The target was a DUF3598 domain-containing protein from Cyanophyceae.

Target sequence: MNTTEPGDREHLENFKIFSKHVGVWEGIWVRLDANAKEIEQFTGVVKKKIVDNQWVQTNTYQFADGRSVTQNFVGVVAGKGAIKIESSEPPFCNYTTLAEEYGTNLIIFRIWDKATGVLLGVETINLIDDNTCIRTSQGFTTEGKFRGGTMITERRIG

Starting minibinder: GINFRKIAIKVERYLESAGVLLFLAVVFLSLEDGVRVFTAHVYVNNVSEERAEELKEEIFEIVKKELEDEDVVIRIKVENGVPPFG

Structure prediction before any mutation:
Amino acid sequence: MNTTEPGDREHLENFKIFSKHVGVWEGIWVRLDANAKEIEQFTGVVKKKIVDNQWVQTNTYQFADGRSVTQNFVGVVAGKGAIKIESSEPPFCNYTTLAEEYGTNLIIFRIWDKATGVLLGVETINLIDDNTCIRTSQGFTTEGKFRGGTMITERRIG
Amino acid sequence: GINFRKIAIKVERYLESAGVLLFLAVVFLSLEDGVRVFTAHVYVNNVSEERAEELKEEIFEIVKKELEDEDVVIRIKVENGVPPFG
């Protein structure tokens, strides 16, 4: 059985960095205001898989006030080392996105507002080793002012 | 047409002036059963339910003023929440 077709080999399982993220990650989110002061902490579990050459991701968050929120994402190949991540749920259903591999360990994820075309945020996703990931993000107002960010420390639990 | 950027900026500036920590404001237009619906959905940090209703009313008036000449239904959502960006 042929598993390869000529000219169509942009397969997520062959991406150098995204493929290494497959699995289950648990982490701590530290939210910062525009002065880089901590305003909130919460935890999350992120499940990442490749299904039929699509990125399938579920984030489940546990907040200090007892709320639990689950978000679901699907990513499609957008080029070599690049995927567009989408969701059918707010707020992500109103975003245009792009996640791109850089070097050997870094993914840069950018998010634009569909309606305005304005860049809303940038996230770096740095795979420190097979079991450790550090993520940082910066968010911006529609006028382009820094509105705060997030520092995320994750470890693989599966 | 609708100036989404102008409306988003006005909503963001209002919330800043009201002392509300805003995580995200999203504005968009949708078509629901043939009706144009303009939505402003804001995610804020830790406001009471009563405060959220006050904010919703003020945002509605801001958006209504900007959309006076548009045939749209206005929907305002104010949530205590942390959309996972980052």

All structures here were modelled, and every effect on binding is a prediction rather than a measurement.

When the binder's F was changed to L at position 85, binding was predicted to strengthen. In the C-terminal loop, F85 had packed against the target's I111 and G121, whereas L85 only grazed Y61, F92, F109 and E123. The binder's V82 also lost its contact with the target's F42. These sparser contacts did not explain the gain, though leucine may have fitted more easily than a rigid ring. This variant became the incumbent.

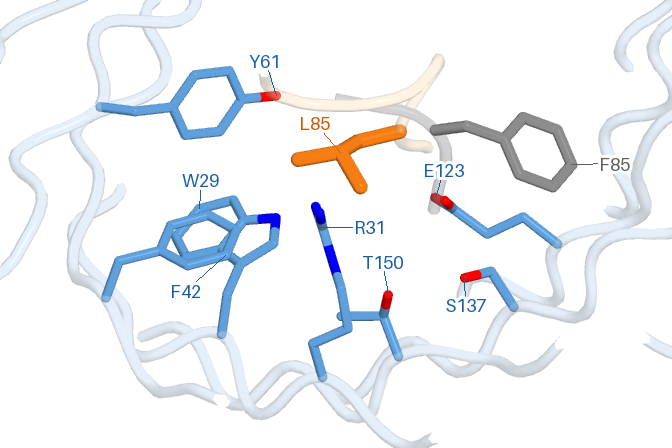
F to L at position 85 near the target's Y61, E123 and S137, with the old side chain gray, the new one orange and target residues blue. Dashes in these pictures mark polar contacts in a single prediction; the discussion ignores those that don't recur across predictions.

With the incumbent as the baseline, E to M at position 12 sharply lowered predicted affinity. From the binder's first helix, E12 had packed against the target's T141 and T142 and hydrogen-bonded to T142, including its backbone. The variant could not be placed reliably on the target, plausibly because methionine is a poor substitute for a carboxylate as a hydrogen-bond acceptor.

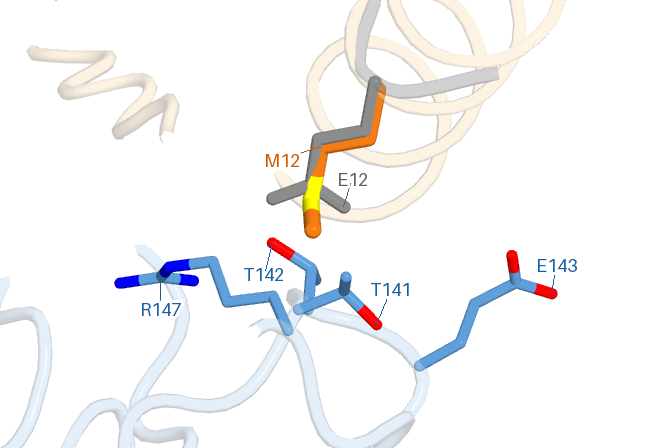
E to M at position 12, overlaid on the incumbent's pose, with the target's T141, T142 and E143.

The binder bearing R to V at position 5 was expected to stick far less well than the incumbent. R5, on the same helix, had rested against the target's T142, and with valine no dependable complex emerged. Valine's short reach and low helix propensity could each have contributed.

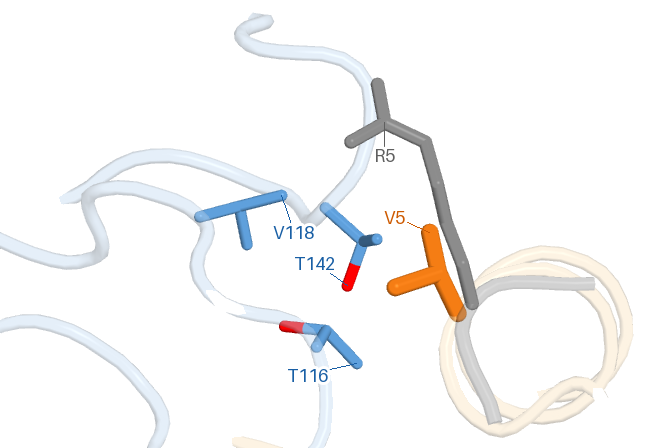
R to V at position 5, superposed on the incumbent's pose, with the target's T116, V118 and T142.

The variant with E to K at position 12 was predicted to bind much less avidly than the incumbent, and its position on the target was uncertain. Lysine reversed the charge and could not accept the hydrogen bonds that E12 had formed with the target's T142. Since neutral methionine had also fared badly, the missing acceptor seemed the likelier cause.

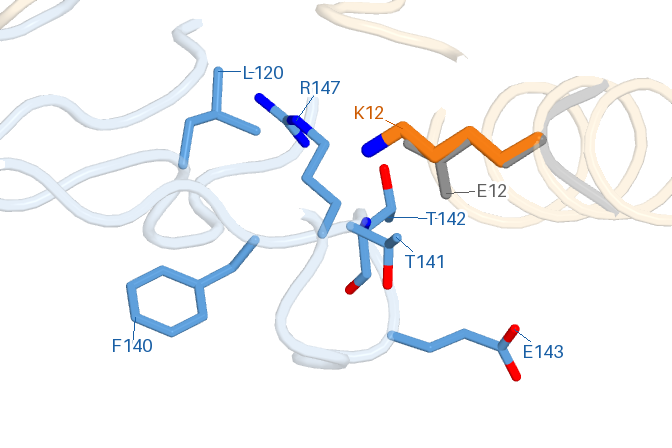
E to K at position 12, set onto the incumbent's pose, with the target's T141, T142 and R147.

Given F to L at position 28, the model expected greatly diminished binding. F28, on the binder's first strand, had lain against the target's N94, while the leucine variant had no well-defined binding mode. A flat ring may have covered the asparagine, or supported the binder's own fold, in a way leucine could not.

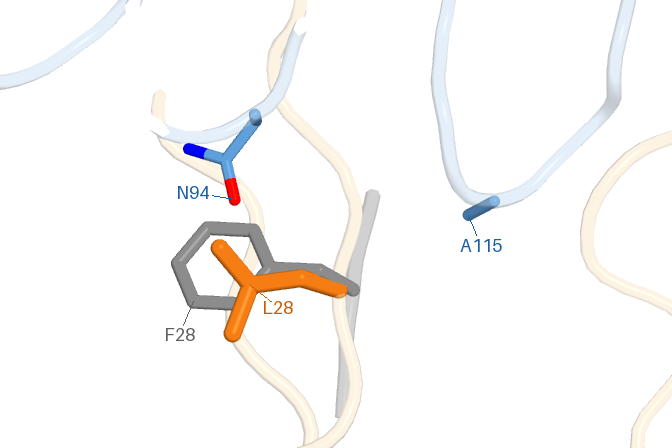
F to L at position 28, overlaid on the incumbent's pose, with the target's N94 and A115.

Introduced into the binder, P to Q at position 84 compromised predicted affinity. In the incumbent, this loop proline had brushed the target's P91, F92, Y95 and I111, and glutamine kept light contact with all but P91. A flexible, polar residue probably suited these largely nonpolar neighbours less well and may have loosened the loop.

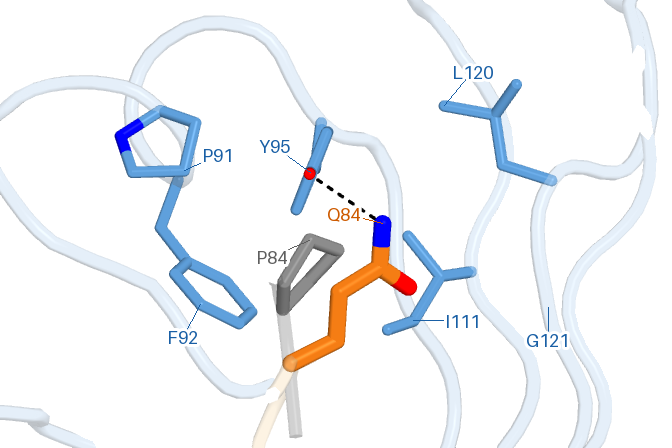
P to Q at position 84, with the target's P91, F92, Y95 and I111.

When L was changed to I at position 85, binding was predicted to weaken greatly. L85 had lightly touched the target's Y61, F92, F109 and E123, but isoleucine gave no trustworthy docked arrangement. The side chains are isomers, which pointed to shape: isoleucine branches right beside the backbone, unlike either leucine or the original phenylalanine.

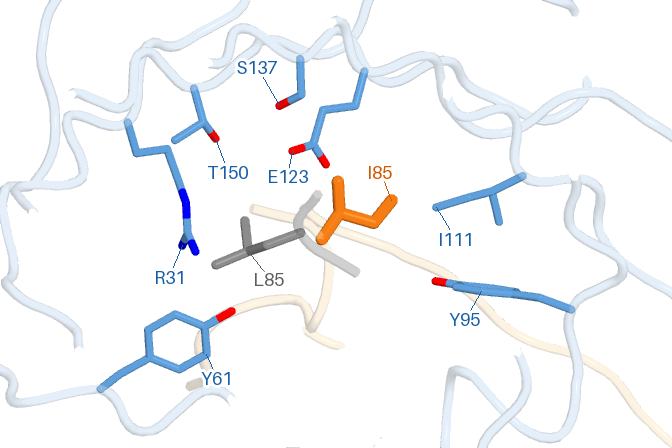
L to I at position 85, with the target's Y61, I111, E123 and S137.

Relative to the incumbent, Y to M at position 43 steeply lowered computed affinity. Y43, on the binder's second strand, had packed against the target's P91, and the methionine variant's placement was doubtful. Aromatic faces pair well with proline rings, an interaction that a flexible chain probably could not reproduce.

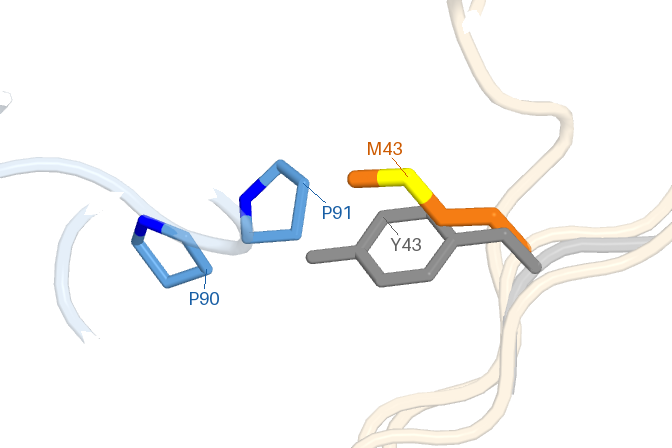
Y to M at position 43, with the target's P90 and P91.

The binder carrying F to L at position 4 was expected to stick less well than the incumbent. F4, early in the first helix, had packed against the target's A115, whereas L4 merely skimmed A115 and T116. The binder's L21 also lost contact with the target's I39. Leucine appeared too small to cover the alanine as the ring had.

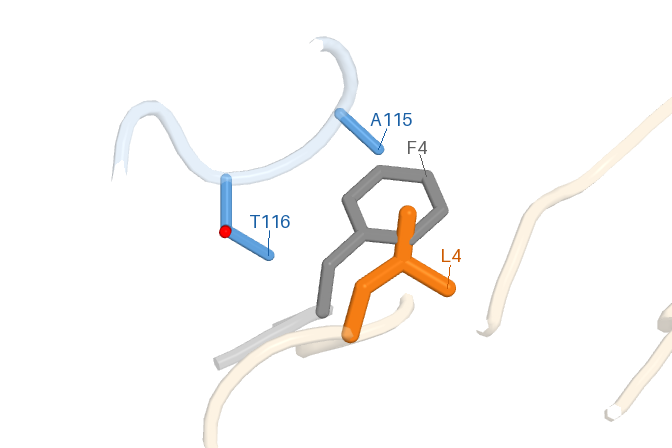
F to L at position 4, with the target's A115 and T116.

The variant with A to K at position 8 was predicted to bind far more avidly than the incumbent. A8, in the first helix, had packed against the target's T142. Lysine instead reached the target's D113 and formed a salt bridge, so the gain probably came from giving that acidic side chain a positive partner. The mutation was carried forward alongside L85.

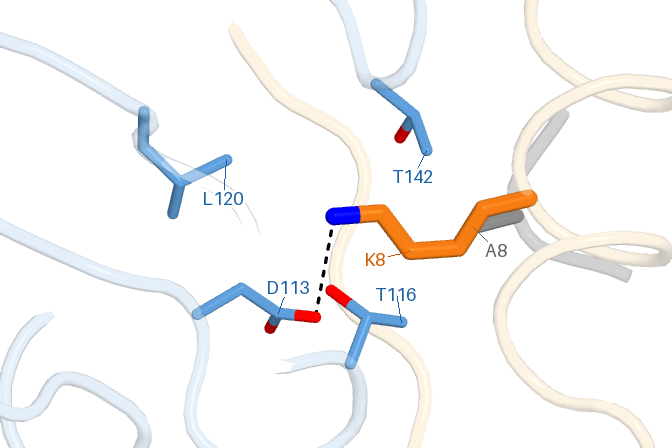
A to K at position 8, with the target's D113, T116 and T142.

Given F to Y at position 4, the model expected improved binding. Y4 packed against the target's A115 just as F4 had, consistent with a preference for a ring here. No new contact accounted for the gain, although the hydroxyl may have suited a partly exposed position. The incumbent now carried Y4, K8 and L85.

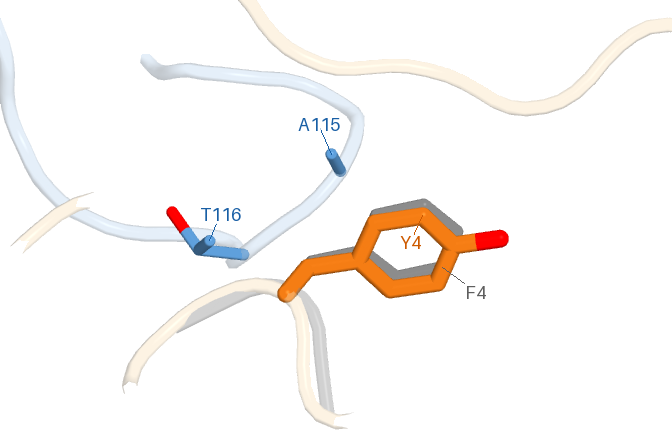
F to Y at position 4, with the target's A115 and T116.

Introduced into this updated binder, E to M at position 12 again severely compromised predicted affinity. E12 had still been packing against the target's T141 and T142 and hydrogen-bonding to T142, and without it the complex was once more poorly defined. The gains at positions 4 and 8 apparently could not compensate.

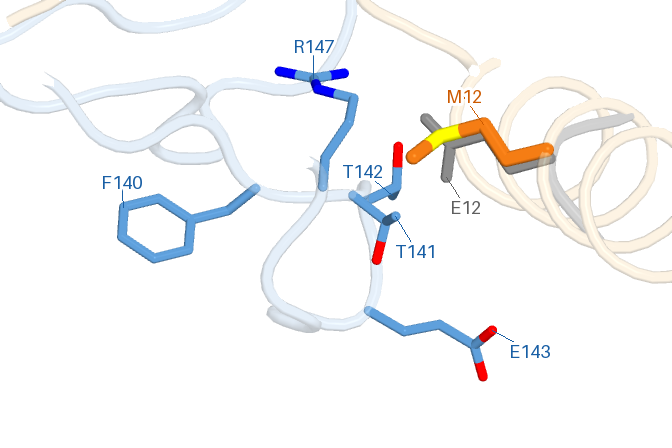
E to M at position 12, superposed on the updated incumbent's pose, with the target's T141, T142 and R147.

When F was changed to G at position 28, binding was predicted to weaken markedly. Glycine made no lasting contact where F28 had covered the target's N94. Further along the strand, the binder's F23 stopped packing against the target's R147 and took over R31 and I39 from the binder's L22, while K8 gained packing against the target's D113. Together with the leucine result, this suggested that the ring helped keep the strand seated.

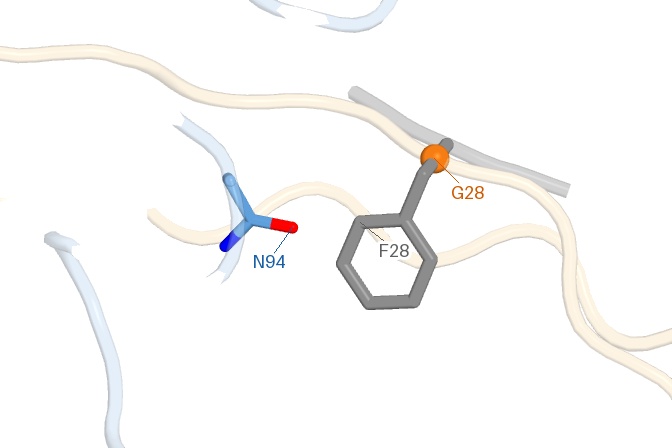
F to G at position 28, with the target's N94.

Compared with the incumbent, H to I at position 41 lowered predicted affinity. H41, on the second strand, had no persistent contact with the target, and I41 only glanced the target's P90. The binder's K8 gained packing and hydrogen bonding with the target's T142. Meanwhile, the binder's F23 traded packing on the target's R147 for R31, and its neighbour L22 lost R31 and I39. The cost may have come indirectly from this rearrangement.

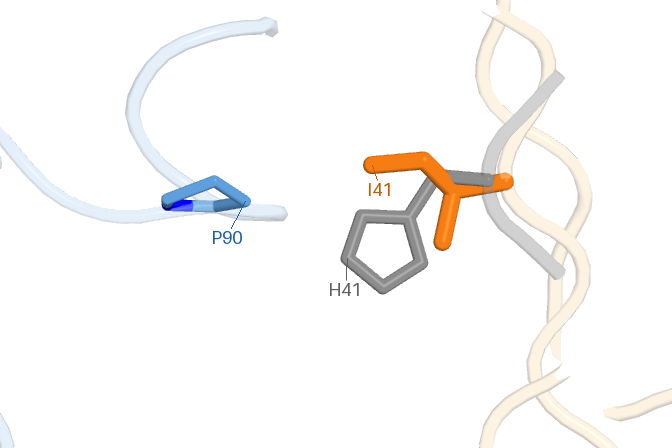
H to I at position 41, with the target's P90.

The binder bearing F to S at position 23 was expected to stick about as well as the incumbent. F23, on the first strand, had packed against the target's T141 and R147 and hydrogen-bonded to R147 through its own backbone. Serine gave up the packing but kept that bond, suggesting that the main chain mattered more than the ring. The mutation was not retained.

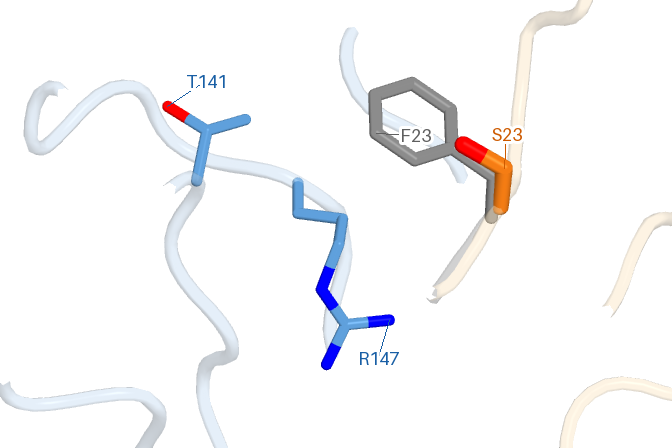
F to S at position 23, with the target's T141 and R147.

The best design overall combined F to Y at position 4, A to K at position 8 and F to L at position 85. It was predicted to bind far better than the starting design, and its interface was modelled with confidence.

Final sequence: GINYRKIKIKVERYLESAGVLLFLAVVFLSLEDGVRVFTAHVYVNNVSEERAEELKEEIFEIVKKELEDEDVVIRIKVENGVPPLG

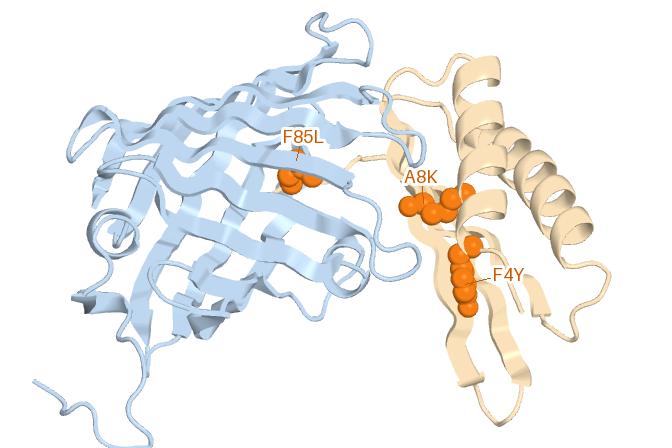
The final complex, with the target pale blue, the binder pale orange and the side chains that differ from the start shown as orange spheres.

Along the binder's first helix, the predictions favored an aromatic ring at position 4 against the target's A115, preferably tyrosine, and a long side chain such as arginine at position 5 against T142. They also favored lysine at position 8 to pair with the target's D113, and glutamate at position 12 to hydrogen-bond with T142. The binder's R13 and E16 formed salt bridges with the target's E143 and K145, respectively, but were never varied.

On the strands, the predictions favored aromatic residues at binder positions 28 and 43, facing the target's N94 and P91, and histidine over isoleucine at position 41. Position 23 tolerated a small side chain, with its backbone still bonded to the target's R147. In the C-terminal loop they favored P84 and L85. Contacts there shifted between models, but in the final complex P84 lay against the target's W29, F42 and Y61, and L85 against I111 and S137.

The predictions argued most strongly against losing the carboxylate at binder position 12, shortening position 5 to valine, removing the rings at 28 or 43, and placing β-branched isoleucine at 85.